Researcher: The target is 2-C-methyl-D-erythritol 2,4-cyclodiphosphate synthase from Acidothermus cellulolyticus.

Target sequence: MTAALLPRVGIGVDVHPFSPDRPLWLAGLHWPGEPGLAGHSDADVVIHALCNALLSAAGLGDLGTQFGTAEPEWRDAAGTRLLTETVRLVRDAGYAVGNAAVQLLGERPKLRERRTEAEQLLTETVGAPIALSAATTDGLGFLGRRDGLAAVATALVFPAR

Starting minibinder: GEEEEREEELEAFREELEEFAPELREEAVRQAERQLPGNPDPEDFAMLVLEIAERLARRFIKVIAKRHRAS

Predicted starting complex, target first:
Amino acid sequence: MTAALLPRVGIGVDVHPFSPDRPLWLAGLHWPGEPGLAGHSDADVVIHALCNALLSAAGLGDLGTQFGTAEPEWRDAAGTRLLTETVRLVRDAGYAVGNAAVQLLGERPKLRERRTEAEQLLTETVGAPIALSAATTDGLGFLGRRDGLAAVATALVFPAR
Amino acid sequence: GEEEEREEELEAFREELEEFAPELREEAVRQAERQLPGNPDPEDFAMLVLEIAERLARRFIKVIAKRHRAS
């Protein structure tokens, strides 16, 4: 099919409520002194959105489709393990990752001083350039109330030779 | 209680995001087709689709986050 030879675009999203007694993991990094997020794994909303975008681009659904929510193996998995497996699935489906971008949405933490560190870890994990940015909703909604964090990701993949 | 209501609000928000993500991609494609008519280079087209999709997603998230505010 001619369409299978074209670049493909994916979009992924995720959101997690805060769970203050948990450690915060974002973009594969630990963030001391910040409230953590609730979820099945380390609840890394950045990595989850990125995984969803990569899977979307490859036509593989989302994290729920590939890993399920009831699978014991992945229930408490570190986000970087999920990302590594996601990249493997994308490659097995016949695609190479071109690049991706993730925007973290919420009031805290501020990414500025650790952005390069986070981008390096994500890029090393995926094997392709990953950009990370942040924005607030200017005080609006549950994100402005600091009830949780959200992320949106976009990804580009190419057919592998 | 109050915590259960908060969790339900966030789950509803998650579901809305997940339902809308495919629609964002489709709308981004439609907008890119209007901006690059004819037979554009596939890589140029894909990059424009990504740019539009990110913009639409940011706007959509702000809209639905506002709808779930109780103040």

Modeller: The structures here are all computed, so every effect on binding is a prediction rather than a measurement.

Researcher: Is the E18D mutant a stronger binder?

Modeller: No, it's predicted to bind about as well. The mutation shortens an acidic side chain in the binder's first helix and keeps its charge. Neither version has a reliable placement on the target, so there are no contacts to compare. The starting sequence remains the working design.

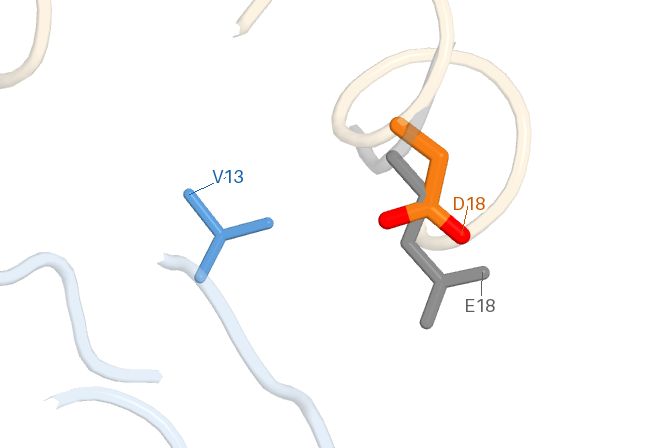
E18D near target V13, with the old side chain gray, the new one orange and the target's residues blue. These views use one predicted model apiece and draw its polar contacts as dashes; a bond that most other predictions lack is treated as absent in the text.

Researcher: Does K66L make the binder bind the target better?

Modeller: No, predicted binding stays about the same. Leucine replaces a positive charge in the second helix with a hydrophobic group, but the binder's position remains uncertain. K66 stays.

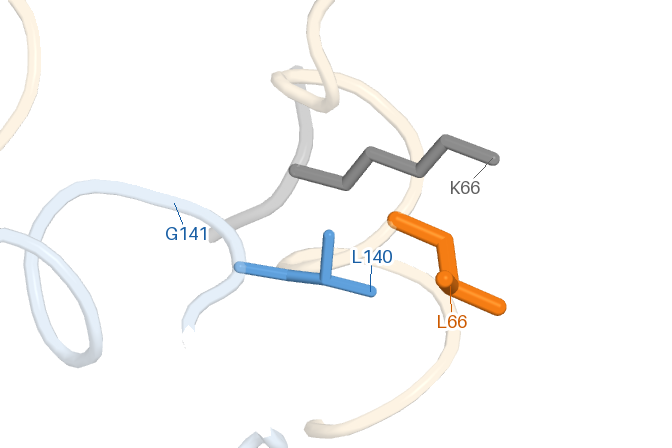
K66L with target residues L140 and G141.

Researcher: Is A46F an upgrade over the working design?

Modeller: No, it's a predicted downgrade. It puts a large aromatic ring in place of a methyl group in the second helix. With neither version docking convincingly, contacts can't explain the drop. A46 stays.

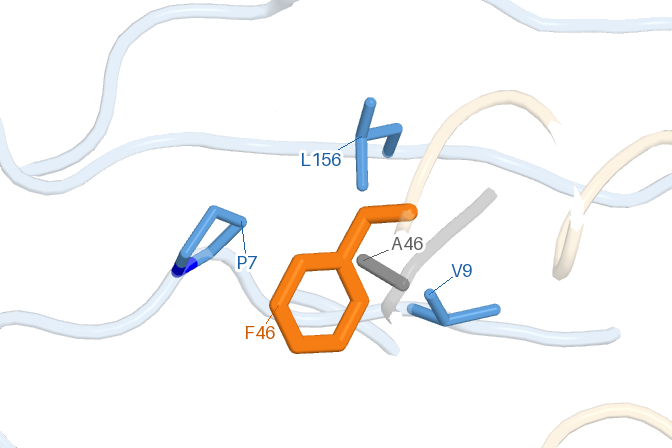
A46F with target residues P7, V9 and L156.

Researcher: Does I61M give a stronger binder?

Modeller: Yes, it's predicted to be far stronger. With isoleucine the binder has no dependable placement. With methionine it does, and this second-helix residue rests against target L105, A150, A151 and V152, a hydrophobic patch on the strands. Methionine is unbranched and flexible, so it probably fits that surface in a way the stiffer isoleucine can't. I61M becomes the working design.

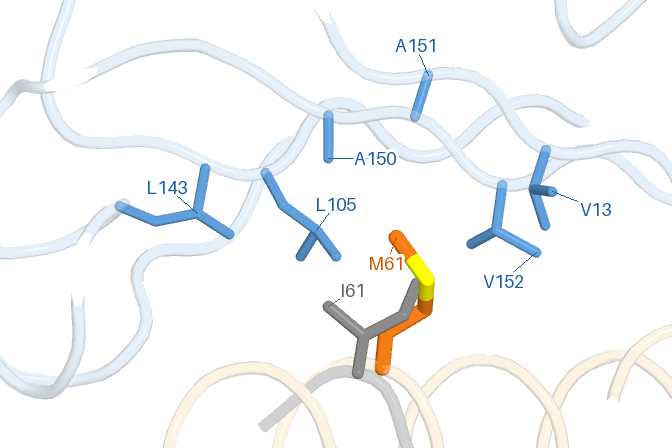
I61M with target residues V13, L105, L143, A150, A151 and V152.

Researcher: Does adding E9L improve binding?

Modeller: No, predicted binding is much worse. E9, in the binder's first helix, lies against target F142 and forms a salt bridge with target R145, though it also sits near the negative D147. With leucine, the binder no longer docks reliably. The salt bridge seems to be worth more than the nearby repulsion costs, so E9 stays.

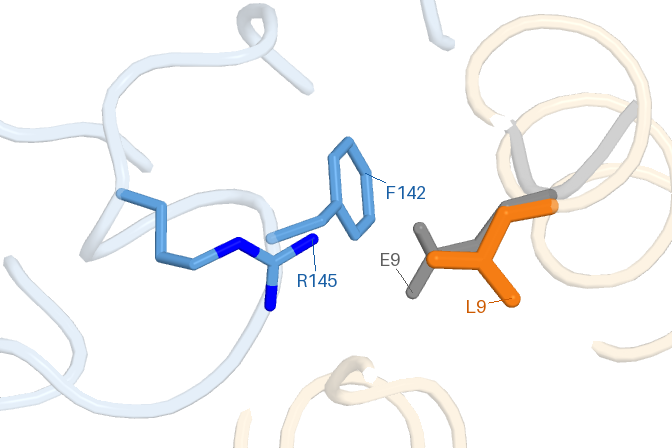
E9L with target residues F142 and R145.

Researcher: Is R14H an upgrade?

Modeller: No, it's a large predicted downgrade. From the first helix, R14 makes a salt bridge with target D14, hydrogen-bonds to the backbone of target V15 and touches that valine. Histidine, shorter and mostly neutral, keeps the touch but neither polar interaction, which probably accounts for the loss. Elsewhere, binder R25 gains a hydrogen bond to target S56, while binder A53 leaves target I11. The arginine stays.

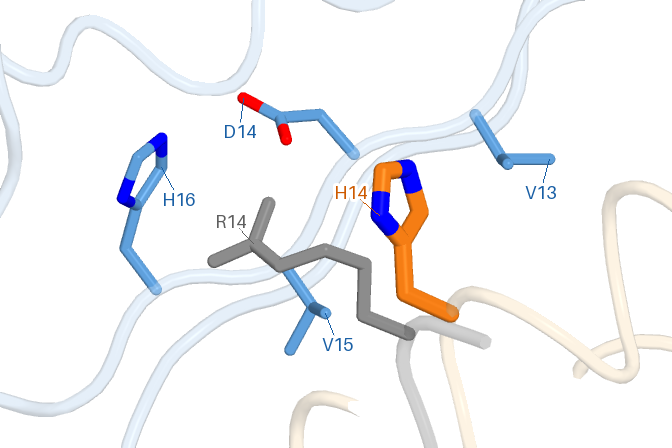
R14H with target residues V13, D14, V15 and H16.

Researcher: Is the L10F mutant a stronger binder?

Modeller: No, it's expected to bind about as well. L10, in the first helix, touches target P17 and F142. The larger ring also reaches target V15, H16, D147 and G148. However, binder R6 stops resting against target D147, and binder R25 loses a hydrogen bond to the backbone of target V9. The gains and losses may cancel. L10 stays.

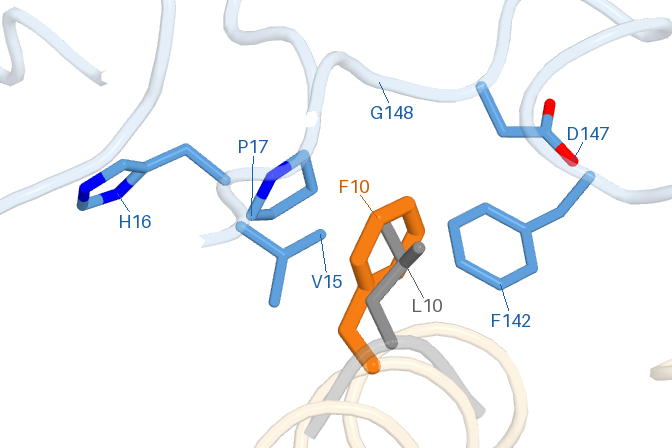
L10F with target residues V15, H16, P17, F142, D147 and G148.

Researcher: Does R6Y help binding?

Modeller: No, it's predicted to bind worse. R6, early in the first helix, lies against target D147 and pairs with its charge. Tyrosine keeps the contact but can't form the salt bridge, a likely cause of the decline. Binder F13 and P42 also part from target F142 and L6 respectively, and binder R25 loses its hydrogen bond to target V9. R6 stays.

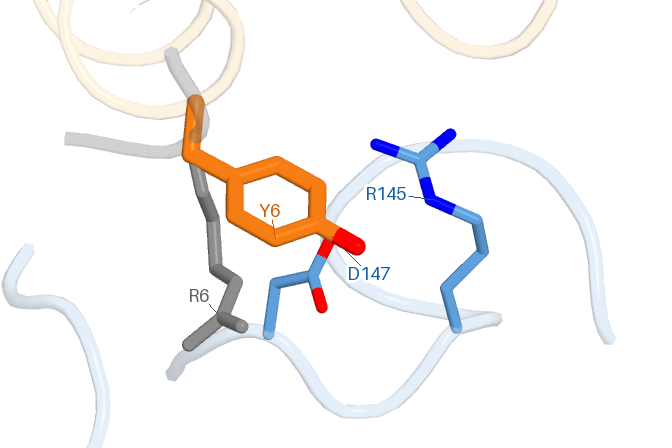
R6Y with target residues R145 and D147.

Researcher: Is E18Q an improvement on the working design?

Modeller: No, it's a large step down in predicted binding. Binder E18 only grazes target V13, and the neutral glutamine has no consistent contact. Binder A53 also comes away from target I11. These small changes don't explain so large a drop. The charge may matter indirectly, although the earlier E18D, which keeps it, says little because that binder had no settled position. E18 stays.

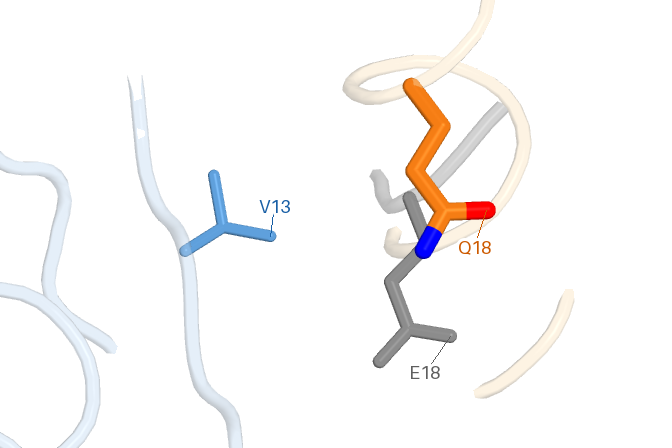
E18Q with target residue V13.

Researcher: Does K62M make a stronger binder?

Modeller: Yes, far stronger in the predictions. K62, next to M61 in the second helix, only brushes target T136. Methionine settles against target L105, T136 and T137. It has similar reach with no charge to bury, which plausibly lets it extend the hydrophobic contact its neighbour makes. Binder A57 also gains contact with target I11, while binder E9 moves off target F142. The working design is now I61M+K62M.

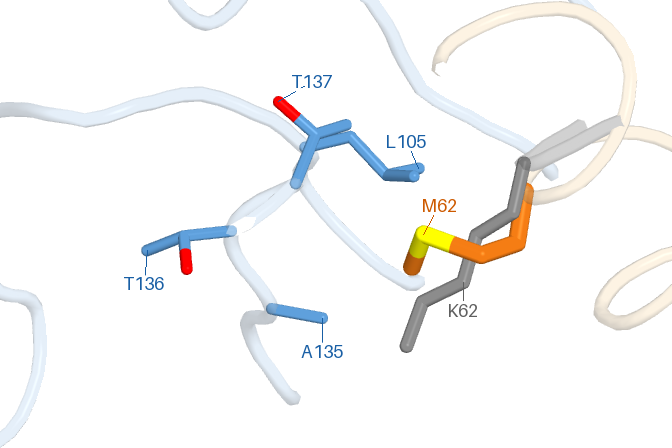
K62M with target residues L105, A135, T136 and T137.

Researcher: Does R58V make it bind better?

Modeller: No, modelled binding is much worse. Both arginine and valine touch target Q103 from the second helix, and binder R25 even moves away from the like-charged target R8, so the contacts don't account for it. Valine is short and branched close to the backbone, which suits helices poorly and could contribute. R58 stays.

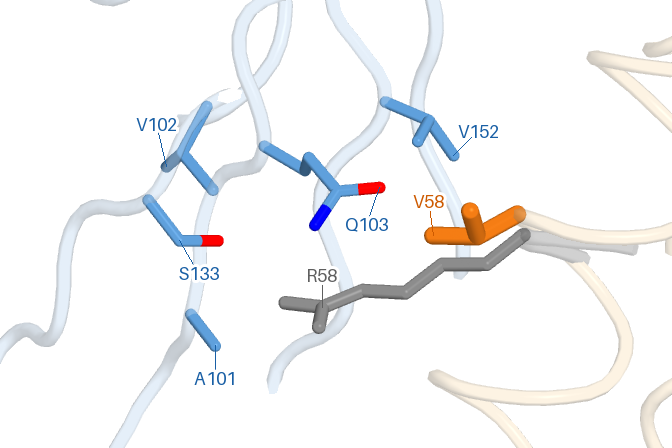
R58V with target residues A101, V102, Q103, S133 and V152.

Researcher: Is E54M an upgrade?

Modeller: No, it's a major predicted downgrade. E54, in the second helix, touches target T154. Methionine keeps that and spreads over target A101, V102, V152 and A153. Meanwhile binder M61 loses target A151, and binder R25 moves away from target R8. The new side chain may shift the helix, but the cause is unclear. Touching more of the target doesn't guarantee a better prediction. E54 stays.

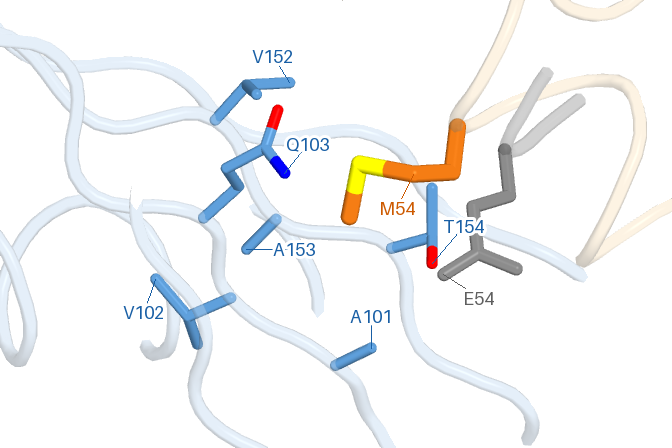
E54M with target residues A101, V102, Q103, V152, A153 and T154.

Researcher: With both methionines in place, is L10F a stronger binder?

Modeller: No, predicted binding is again about level. Binder L10 now reaches target V15, H16, P17 and F142 by itself. Phenylalanine adds target D147 and G148, and binder E9 regains target F142. Leucine appears to cover the useful surface already, and it stays.

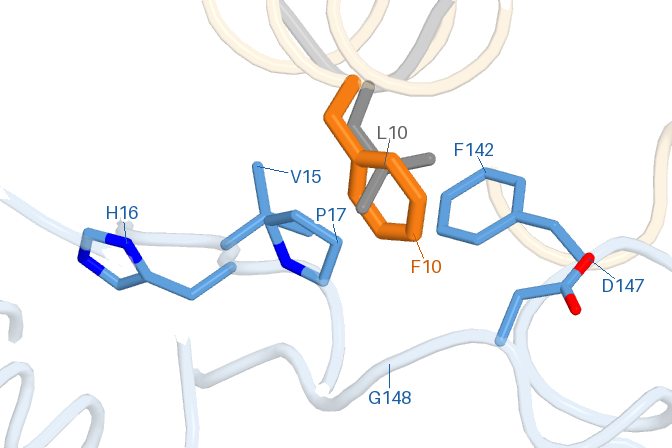
L10F with target residues V15, H16, P17, F142, D147 and G148.

Researcher: Does L50M raise binding?

Modeller: No, the prediction is about the same. L50, in the second helix, lies across target V9, T154, A155 and L156 on the strands. Methionine keeps those and adds target N99 and A100. Binder E54 gains target A101 and binder R58 hydrogen-bonds to target S133, but binder A57 loses target I11. This patch seems to accept either hydrophobic side chain. L50 stays.

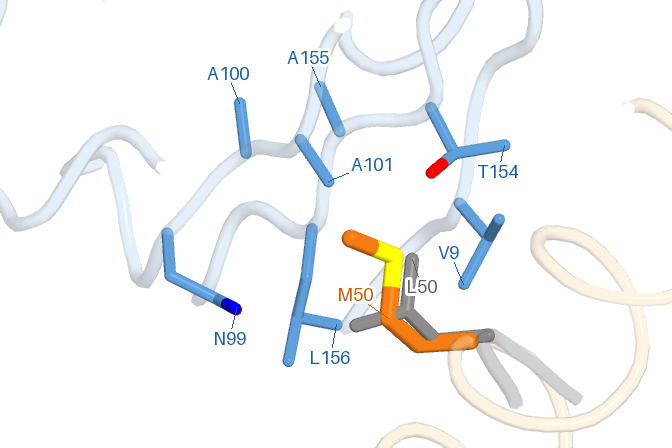
L50M with target residues V9, N99, A100, A101, T154, A155 and L156.

Researcher: Is R25Y a step up from the working design?

Modeller: No, it's predicted to be a long step down. R25, in the first helix, sits near the equally positive target R8. Tyrosine removes that repulsion, yet the binder's placement becomes uncertain. The contacts don't explain this, and it shows that a nearby like charge isn't enough reason to replace a residue. R25 stays.

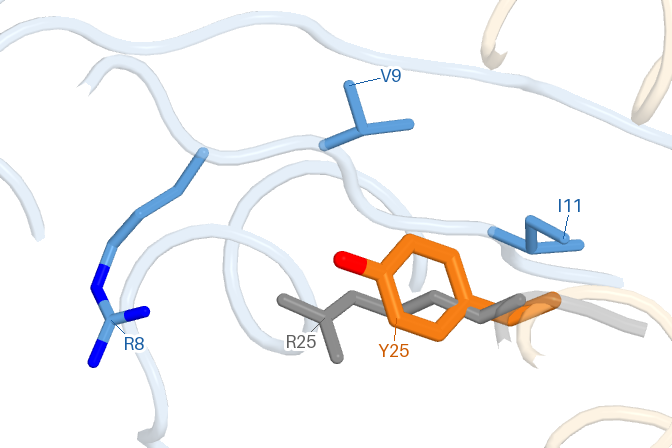
R25Y with target residues R8, V9 and I11.

Researcher: Is the R14Y mutant a stronger binder?

Modeller: No, it's predicted to be far weaker. Binder R14 still has its salt bridge to target D14, along with the backbone hydrogen bond and contact at target V15. With tyrosine, no reliable complex emerges. Taken with the histidine result, this suggests that a ring can't stand in for a long, positive hydrogen-bond donor here. R14 stays.

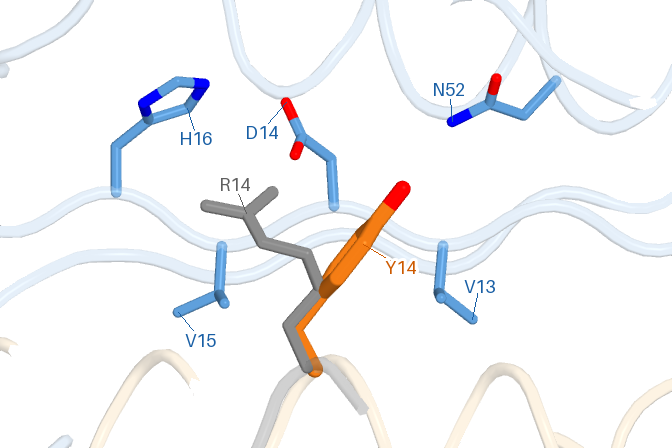
R14Y with target residues V13, D14, V15, H16 and N52.

Researcher: Does M62Y improve binding?

Modeller: No, computed binding falls sharply. Binder M62 rests against target L105, T136 and T137. Tyrosine keeps T137 and hydrogen-bonds to target D138, but gives up L105 and T136, and binder A57 loses target I11. Neither lysine nor tyrosine reaches L105, so a flexible, uncharged side chain that does is probably what this spot favors. M62 stays.

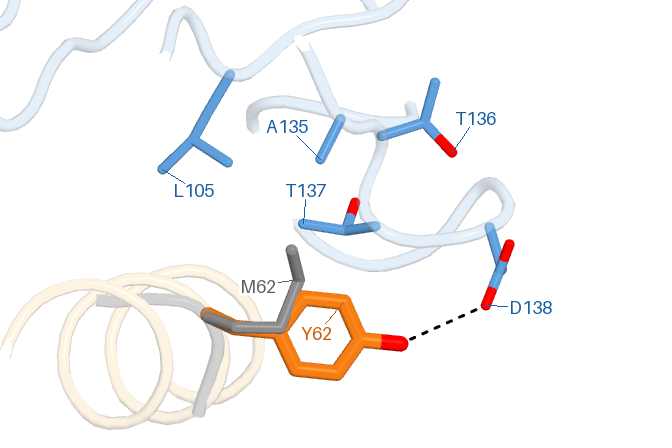
M62Y with target residues L105, A135, T136, T137 and D138.

Researcher: Is E9Y an upgrade?

Modeller: No, it's a large downgrade in the predictions. Tyrosine touches target F142, as binder A65 now does, and it removes the like charge beside target D147. It also gives up the salt bridge to target R145. Leucine can't make that bridge either, so the two results point to a need for the acidic group. E9 stays.

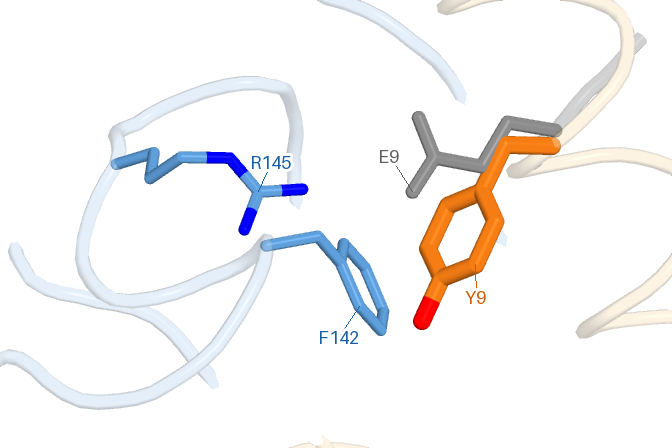
E9Y with target residues F142 and R145.

Researcher: Does F13L give a stronger binder?

Modeller: Yes, it's predicted to be stronger. F13, in the first helix, touches target V15, F142 and A150, whereas leucine keeps only F142. Binder M61 also loses target A151. In exchange, binder A65 comes against target F142 and forms a backbone-to-backbone hydrogen bond with it. The smaller side chain may leave room for the second helix to settle there. F13L joins the working design.

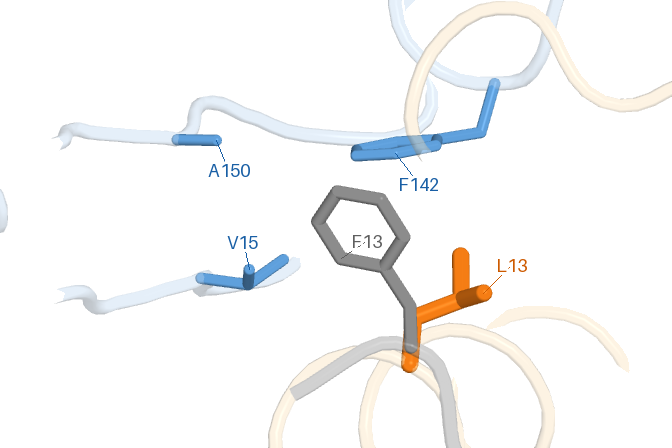
F13L with target residues V15, F142 and A150.

Researcher: Which design comes out best overall?

Modeller: F13L+I61M+K62M. It's predicted to bind far better than the starting design, and its interface is modelled with confidence.

Final sequence: GEEEEREEELEALREELEEFAPELREEAVRQAERQLPGNPDPEDFAMLVLEIAERLARRFMMVIAKRHRAS

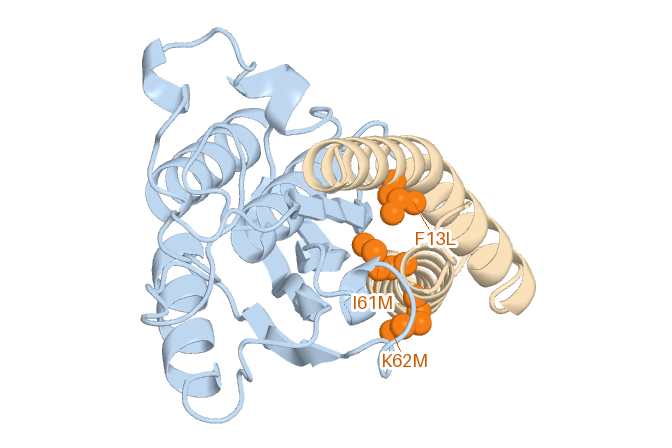
The whole final complex, with the target pale blue, the binder pale orange and the side chains that differ from the start as orange spheres.

Researcher: What does this target want from a binder?

Modeller: The predictions favor a hydrophobic centre with charged partners around it. Flexible methionines at binder positions 61 and 62 bring the largest gains. In the final model, M61 meets target V13, L105, A150 and V152, and M62 meets target L105 and T137. Binder L50 covers target V9 and T154 to L156, where methionine does about as well.

Around target F142, medium-sized hydrophobic side chains are enough. Leucine is preferred to phenylalanine at binder position 13 and matches it at position 10, while binder A65 adds a backbone hydrogen bond.

Among the charges, the predictions favor an acid at binder position 9 facing target R145, and arginines at 6 and 14 near target D147 and D14. Those arginines form salt bridges in earlier models, though in the final one they simply touch target D147 and V15. Binder E18, R25, E54 and R58 also look worth keeping, for reasons the contacts leave unclear.

The changes to avoid are replacing those charged residues with neutral ones, putting isoleucine at 61, and using lysine or tyrosine at 62. Extra contact alone is a poor guide: E54M touches more of the target and is predicted to bind far worse, while F13L touches less and is predicted to bind better.